Researcher: The site on Prp, a ribosomal processing cysteine protease from Brachyspira, mixes greasy side chains with charged ones. How can a nanobody cover the former without burying the latter unpaired?

The target sequence: MASLVYIVYNSDSIMKCITVEGHAGIKKSGEGYEVCIALSILAQAMYKALIHTVGKKFLKYKTDDGLLSLELINIDKLDADKKKEYELVSNGYLIGIKSLIKEYPDFIKYKEEYKNGT

The starting nanobody: EVQLQASGGGLVQPGGSLRLSCAASGIDFPISEMSWYRQAPGKQREVVATILNPNIAEYQDSVEGRFTISRDMAKNTVYLQMNSLKPEDTAVYFCNAQDYSNGVEDYWGQGTQVTVSS

Folding the sequences together gives this model.
């Protein structure tokens, strides 16, 4: 059983939304469980870093049974300096995710979508 | 079927420059990660540069500052600008694309010979 990471970029290649889906009923041991923990920690660290950079009013964060999502909202009100900070944090997250995919390719399904221009 | 076509190799004197390009076809969406690898005679193939979506570049230490990876996402084409070439850069250069949708799927192009000789 594999976790799903789904990323949506906007037309400016800014990460608009990320959804991480780990499944309820994954064993509490083994590589699937370890990967699920690692994905959750990466997303939580990104969220907390973004609170301290762009501010909570620009973020929608939801955790539910086996689902985590983070969305950047009010992008039109985000100035250029804050957009740079957002991109630095989200790039760090992307590097972490892709490292996990390479290490545990059977445990992560990954999909990305580009709105308007790809 | 995904196909990668690499070009731009050749013979150049030390200190010279070359630009490699690699176009991906048979795919309707941007590939998440594209890389240049090289293989010198008697050595194992090694990664030279990688570009991750949206635009994160990573380099082997020996080429950093001299080589620049870039891409045109609309054309699914990756480039390697190689400056200040040294005899040690002599190798067959291969482009690689990685799709993460269902595990990690590698796609490889045919190599292009780069020879740096005085």

Modeller: Every structure and binding effect here is computed, not measured. Numbering runs sequentially along each chain, with no antibody scheme. Each round makes swaps in the nanobody's parent sequence, the best design so far.

Researcher: What comes of p.Ser32Tyr in CDR1 with p.Ser101Leu in CDR3?

Modeller: The pair is a far poorer predicted binder, with no reliable placement on the target. Ser32 hydrogen-bonds to target Glu112 and, through its backbone, Lys98, while Ser101 only grazes target Lys109 and Tyr110. Either larger replacement might crowd the interface.

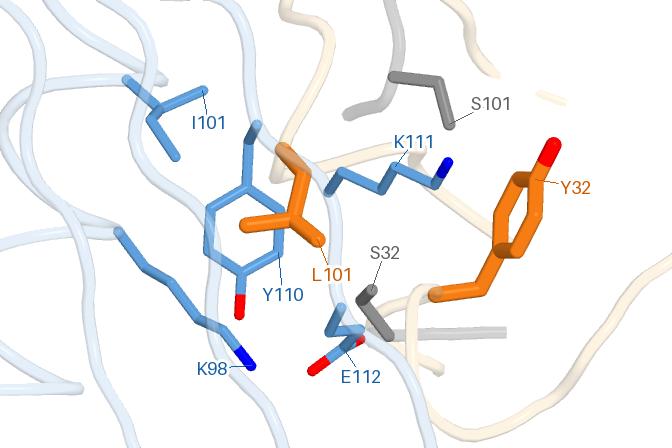
Swaps p.Ser32Tyr and p.Ser101Leu overlaid on the parent's pose, with old side chains gray, new ones orange and target residues, including Lys98 and Glu112, blue. The close-ups each come from a single predicted structure, whose polar contacts are dashed; the text counts only contacts that most of the models share.

Researcher: And p.Glu33Leu in CDR1 with p.Asn53Glu in CDR2?

Modeller: These are expected to hurt badly, and the docking becomes uncertain. Leucine cannot keep Glu33's salt bridge to target Lys102. Asn53 hydrogen-bonds to target Glu112, which a glutamate might repel. Either could be responsible.

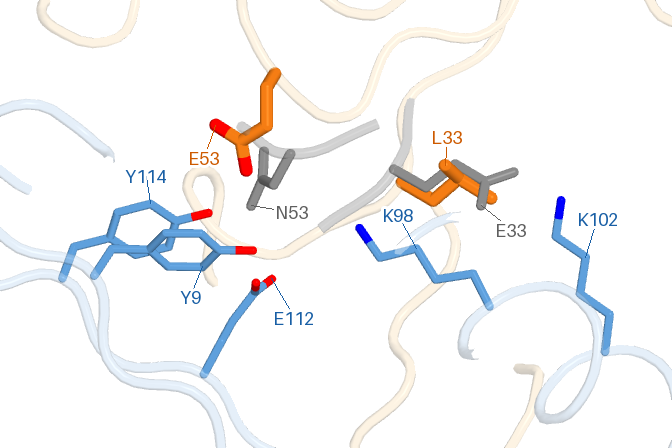
Swaps p.Glu33Leu and p.Asn53Glu overlaid near target Lys102 and Glu112.

Researcher: What about p.Ser32Asn alone?

Modeller: It is predicted to bind more tightly and becomes the parent sequence. Asn32 trades serine's hydrogen bonds for packing against target Tyr110. Binder Tyr100 gains contact with target Lys102 but loses its backbone hydrogen bond to Tyr110. The slightly longer side chain may fill the space better.

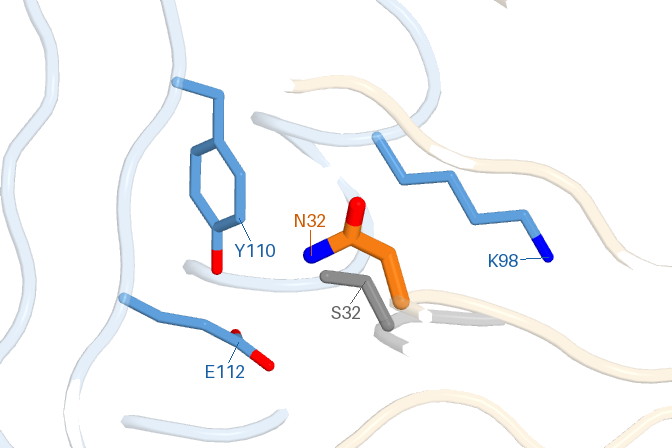
Swap p.Ser32Asn with target Lys98, Tyr110 and Glu112.

Researcher: Next, p.Asn55Arg in CDR2, with p.Tyr100Gln and p.Val104Tyr in CDR3?

Modeller: Predicted binding is much weaker, and no dependable complex emerges. In the parent, Asn55 brushes target Ser13, Tyr100 lies against target Lys98, Ile101, Lys102 and Tyr110, and Val104 meets Ile101. This round cannot separate the three swaps.

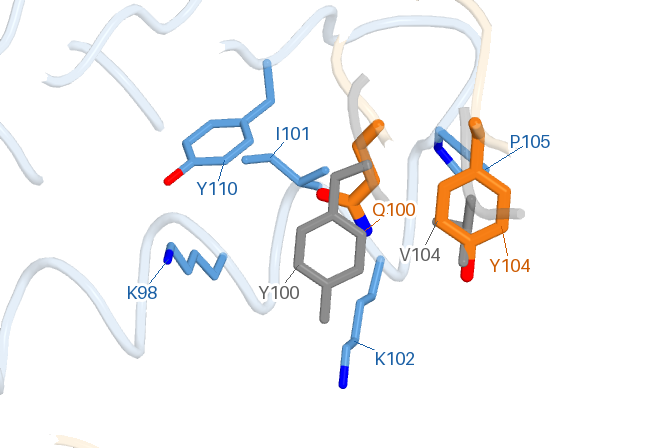
Swaps p.Tyr100Gln and p.Val104Tyr near target Lys98, Ile101 and Pro105.

Researcher: How does p.Pro54Asp in CDR2 fare with p.Ser101Thr?

Modeller: Together they are expected to hurt. Pro54 nestles against target Tyr9, Ser13 and Tyr114, whereas aspartate just skims Ser13. Position 101 stays peripheral, and binder residues 32, 52 and 53 lose packing, though Asn53 gains a backbone hydrogen bond to Ser13. A charge probably suits those aromatic rings less than proline does.

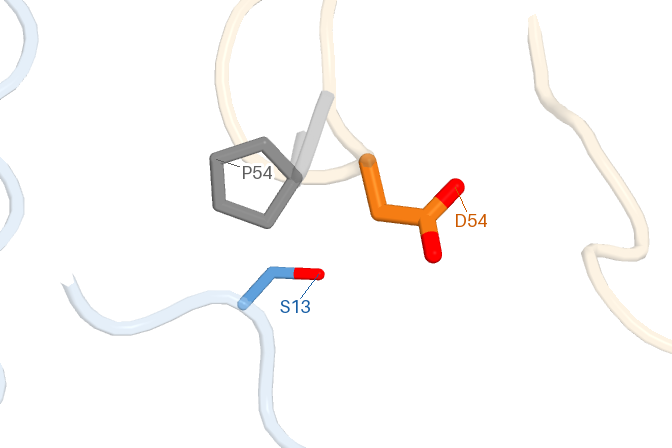
Swap p.Pro54Asp near target Ser13, with the old binder overlaid on the new pose.

Researcher: Suppose we combine p.Ile56Tyr in CDR2, p.Tyr100Gln and p.Val104Ile?

Modeller: That is a better predicted binder, and all three carry forward. Gln100 hydrogen-bonds to target Lys98 and restores the backbone pairing with Tyr110. Ile104 extends valine's contact with target Ile101 to Lys102 and Pro105. Tyr56 keeps target Asn91 and Ile95 but loses Leu94, and binder Asn53 moves from target Glu112 to Tyr9. No single swap earns the credit, but Gln100 is evidently acceptable in this company.

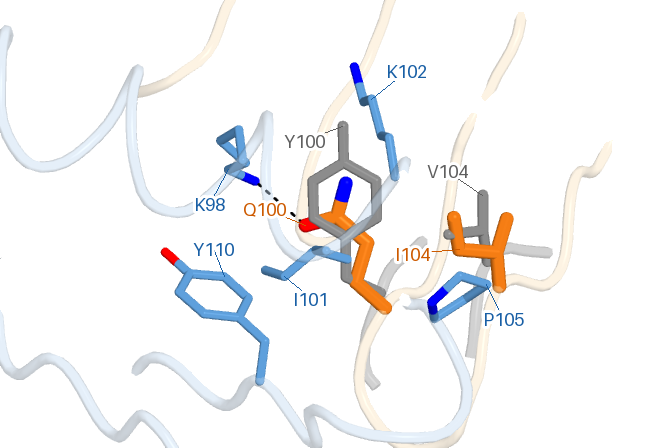
Swaps p.Tyr100Gln and p.Val104Ile with target Lys98, Ile101, Pro105 and Tyr110.

Researcher: Then p.Asn32Arg with p.Asn55Tyr?

Modeller: The variant is predicted to bind far more weakly, in no clear orientation. Asn32 now has a backbone hydrogen bond to target Lys98 besides its Tyr110 packing, and Asn55 bonds to the backbone of target Asp12. Arginine might be too long and too positive beside Lys98, though Tyr55 could also be responsible.

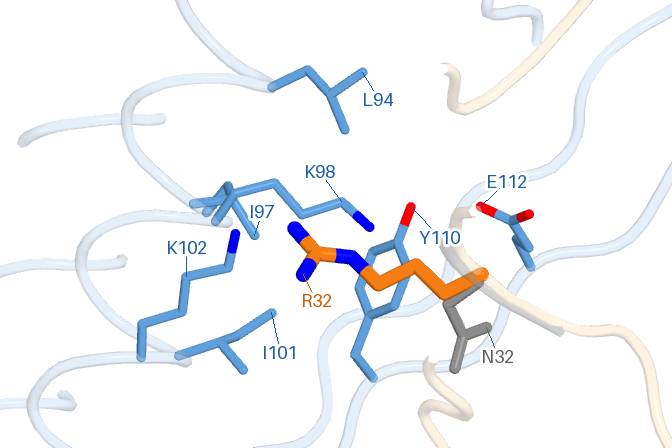
Swap p.Asn32Arg overlaid near target Lys98, Tyr110 and Glu112.

Researcher: What does p.Tyr56Pro do?

Modeller: It is expected to hurt greatly, leaving the binding mode unresolved. Tyr56 rests on Asn91 and Ile95 of the target helix. Proline has less reach, lacks a backbone NH and may distort CDR2.

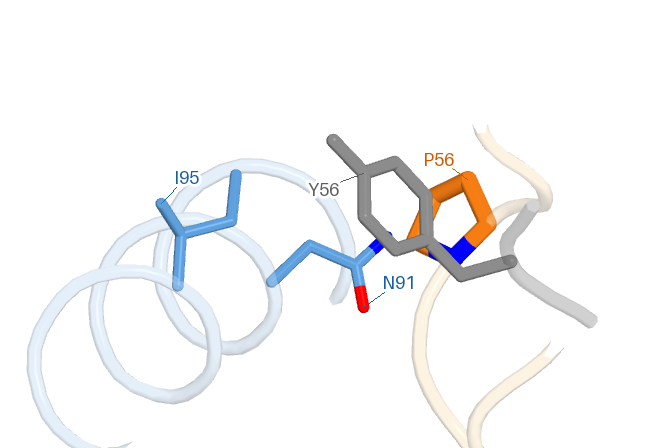
Swap p.Tyr56Pro overlaid near target Asn91 and Ile95.

Researcher: And p.Gln98Asp, p.Ser101Val and p.Asn102Glu, all in CDR3?

Modeller: They make a much poorer predicted binder with no credible placement. Binder Gln98 only grazes target Lys102, and binder Ser101 and Asn102 skim the strand around target Lys109. Such faint contacts don't explain the loss, but acids near lysines clearly guarantee nothing.

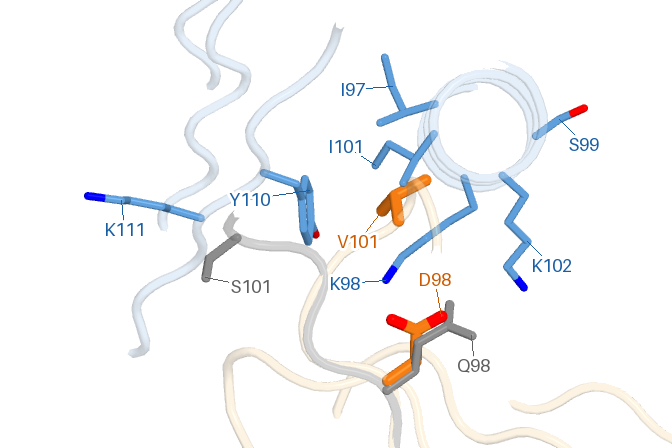
Swaps p.Gln98Asp and p.Ser101Val overlaid near target Lys102, Tyr110 and Lys111.

Researcher: How about p.Glu33Tyr?

Modeller: Predicted binding weakens sharply, and the pose becomes unreliable. Glu33 by now forms salt bridges with both target Lys98 and Lys102. Neutral, bulky tyrosine can form neither, which suggests that this charge pairing anchors the interface.

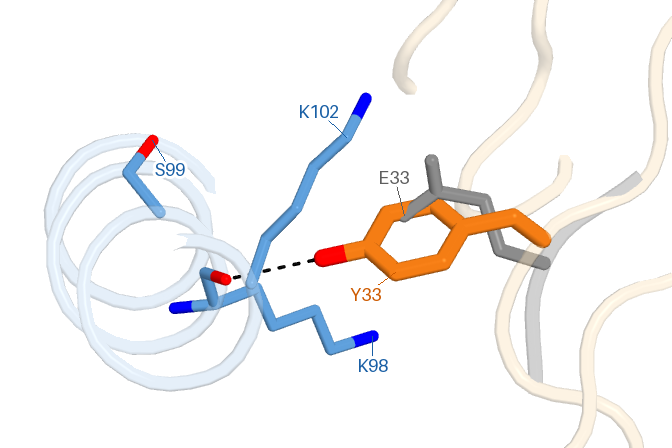
Swap p.Glu33Tyr with target Lys98 and Lys102.

Researcher: What happens with p.Asn53Thr?

Modeller: Predicted binding is about the same, so the parent stays. Asn53 leans on target Tyr9, while threonine hydrogen-bonds to target Asn91. Binder Pro54 picks up Tyr9, but binder residues 55, 56 and 104 each lose a contact. The gains and losses seem to cancel.

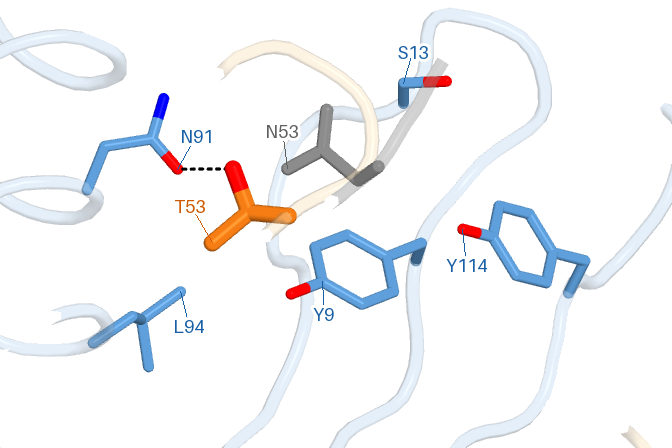
Swap p.Asn53Thr with target Tyr9 and Asn91.

Researcher: And p.Asn32Gly with p.Tyr56Lys?

Modeller: This pair is expected to hurt severely, and no trustworthy complex forms. Glycine removes the side chain lying against target Tyr110, while lysine puts a charge where Tyr56 meets target Asn91 and greasy Ile95. Both are plausible causes.

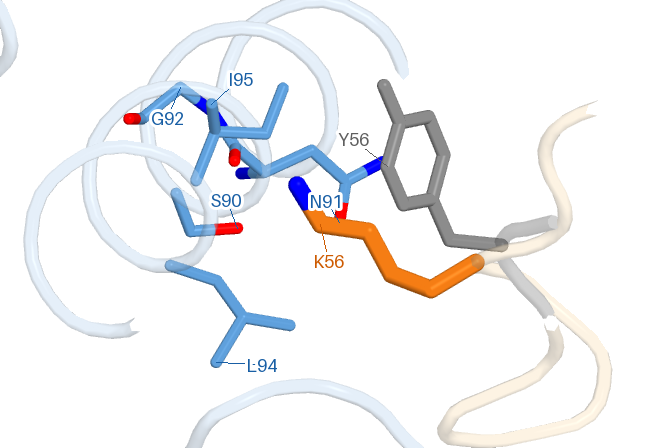
Swap p.Tyr56Lys overlaid near target Asn91, Leu94 and Ile95.

Researcher: What about p.Tyr56Leu?

Modeller: Leucine is expected to help, and it joins the parent sequence. It touches the same target residues as tyrosine, Asn91 and Ile95, and binder Asn53 now reaches target Leu94. A compact aliphatic side chain may let CDR2 settle closer to the helix.

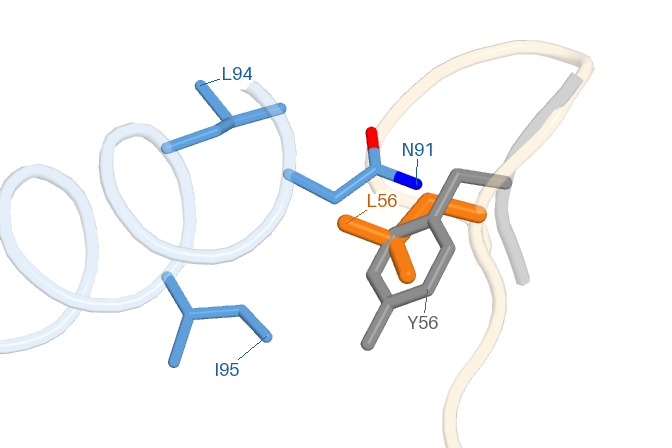
Swap p.Tyr56Leu with target Asn91, Leu94 and Ile95.

Researcher: And p.Pro54Thr?

Modeller: The result is a far poorer predicted binder whose position is uncertain. Pro54 sits against target Ser13 and Tyr114. Along with the aspartate variant, this suggests that proline's ring supplies nonpolar packing, loop shape or both.

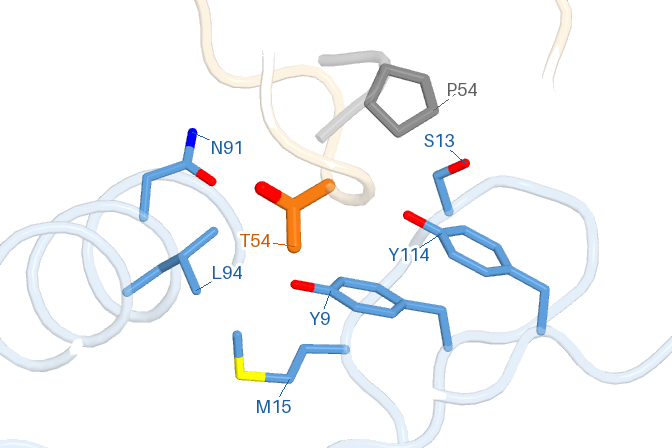
Swap p.Pro54Thr overlaid near target Tyr9, Ser13 and Tyr114.

Researcher: How do p.Pro30Asn in CDR1 and p.Asn55Arg fare?

Modeller: The pair is predicted to bind more tightly, and both are kept. Arg55 gives up asparagine's hydrogen bond to target Asp12, but lies along target Ser13 and Ile14 and forms a salt bridge with Glu87. Pro30 only brushed target Glu112, and Asn30 has no lasting contact. Binder Asn32 gains packing on Glu112, while binder Leu52 leaves target Lys98. Arginine's reach and charge are the likelier cause, though it is not isolated.

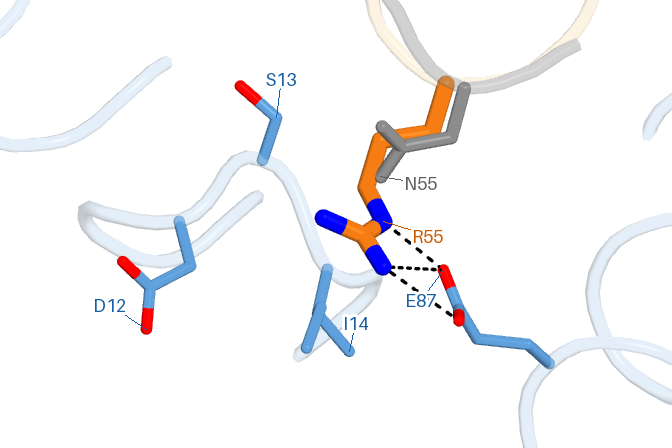
Swap p.Asn55Arg with target Ser13, Ile14 and Glu87.

Researcher: Now p.Asn53Ser with p.Ile104Tyr?

Modeller: Much weaker binding is predicted. Ser53 still touches target Tyr9 but loses asparagine's hydrogen bond to it and the Leu94 contact. Tyr104 comes away from target Ile101, Lys102 and Pro105. Binder Asn32 also loses target Lys98 and Tyr110, and a new salt bridge from framework Arg71 to target Glu112 fails to compensate.

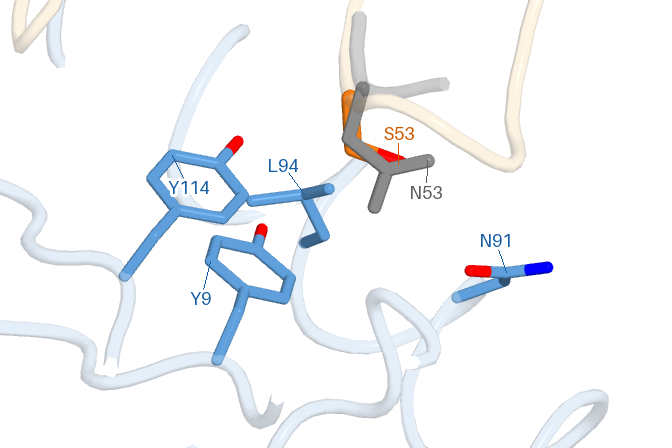
Swap p.Asn53Ser with target Tyr9 and Leu94.

Researcher: And p.Ile104Tyr by itself?

Modeller: Alone it is still expected to hurt greatly. Of isoleucine's three target partners, tyrosine keeps only Pro105, although binder Leu52 regains target Lys98. The ring seems too large for this spot, which could also account for the poor predictions in both earlier rounds containing Tyr104.

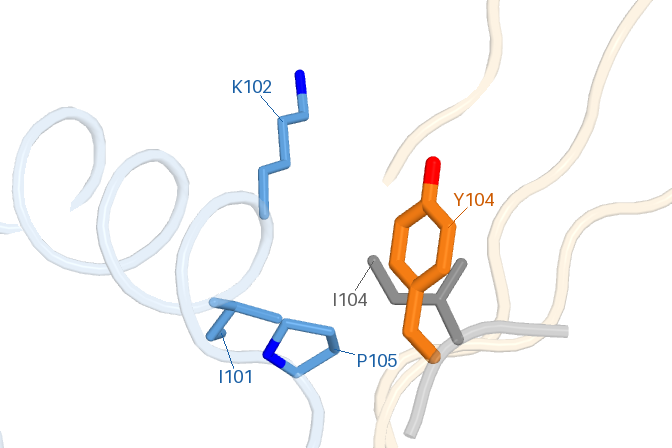
Swap p.Ile104Tyr with target Ile101, Lys102 and Pro105.

Researcher: What does p.Asn102Asp do?

Modeller: It leaves predicted binding essentially unchanged and is not kept. Aspartate rests against target Lys109, which asparagine only grazed, but forms no salt bridge. Binder Leu52 and Gln100 gain packing on target Lys98, while Gln100 loses its backbone bond and packing with Tyr110, apparently an even trade.

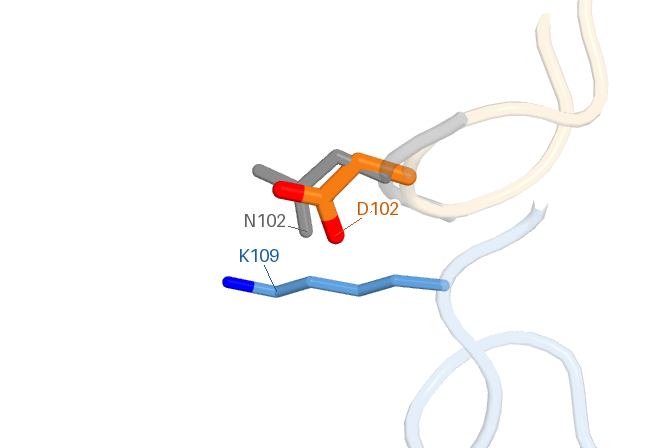
Swap p.Asn102Asp with target Lys109.

Researcher: And p.Leu56Tyr?

Modeller: The reversal gives a poorer predicted binder, so leucine stays. Target Asn91 and Ile95 remain covered, and binder Arg55 gains a hydrogen bond to the backbone of target Asp12. However, binder Asn53 loses target Leu94, and Asn32 loses its bond to target Lys98. The larger ring seems to shift its neighbours.

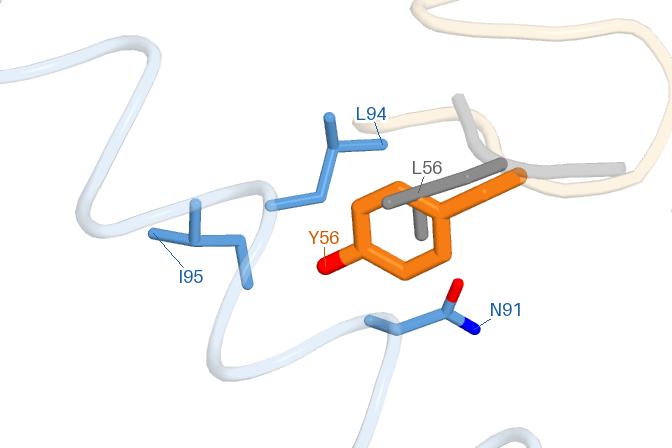
Swap p.Leu56Tyr with target Asn91, Leu94 and Ile95.

Researcher: Which design comes out best overall?

Modeller: The one carrying p.Pro30Asn, p.Ser32Asn, p.Asn55Arg, p.Ile56Leu, p.Tyr100Gln and p.Val104Ile. It is a far better predicted binder than the start, with a confidently modelled interface.

Its sequence: EVQLQASGGGLVQPGGSLRLSCAASGIDFNINEMSWYRQAPGKQREVVATILNPRLAEYQDSVEGRFTISRDMAKNTVYLQMNSLKPEDTAVYFCNAQDQSNGIEDYWGQGTQVTVSS

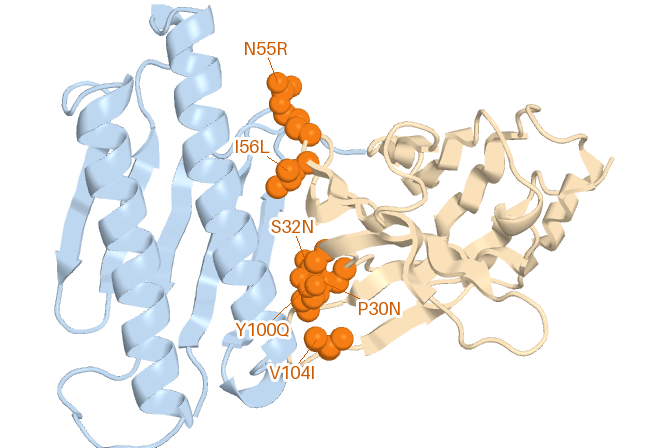
The whole final complex, target pale blue and binder pale orange, with side chains that differ from the start as orange spheres.

Researcher: So what does this target want from a binder?

Modeller: The predictions favor charges with definite partners: binder Glu33 against target Lys98 and Lys102, and probably Arg55 against Glu87. They favor medium aliphatic side chains on the helical face, with Leu56 on target Asn91 and Ile95, and Ile104 on target Ile101, Lys102 and Pro105. Binder Pro54 and framework Met73 cover target Tyr114.

Amides suit the mixed surface between these patches. Binder Asn32 meets target Lys98, Tyr110 and Glu112, while Gln100 bonds to Lys98 and pairs backbones with Tyr110. Asn53 bonds to target Tyr9, though threonine serves about as well in the one background tried.

The predictions argue against removing the acid at binder position 33, replacing Pro54, or placing tyrosine at 104. At 56, leucine is preferred to tyrosine, and proline is to be avoided. Large residues at 32 and lysine at 56 are suspect too, although they appear only alongside other swaps.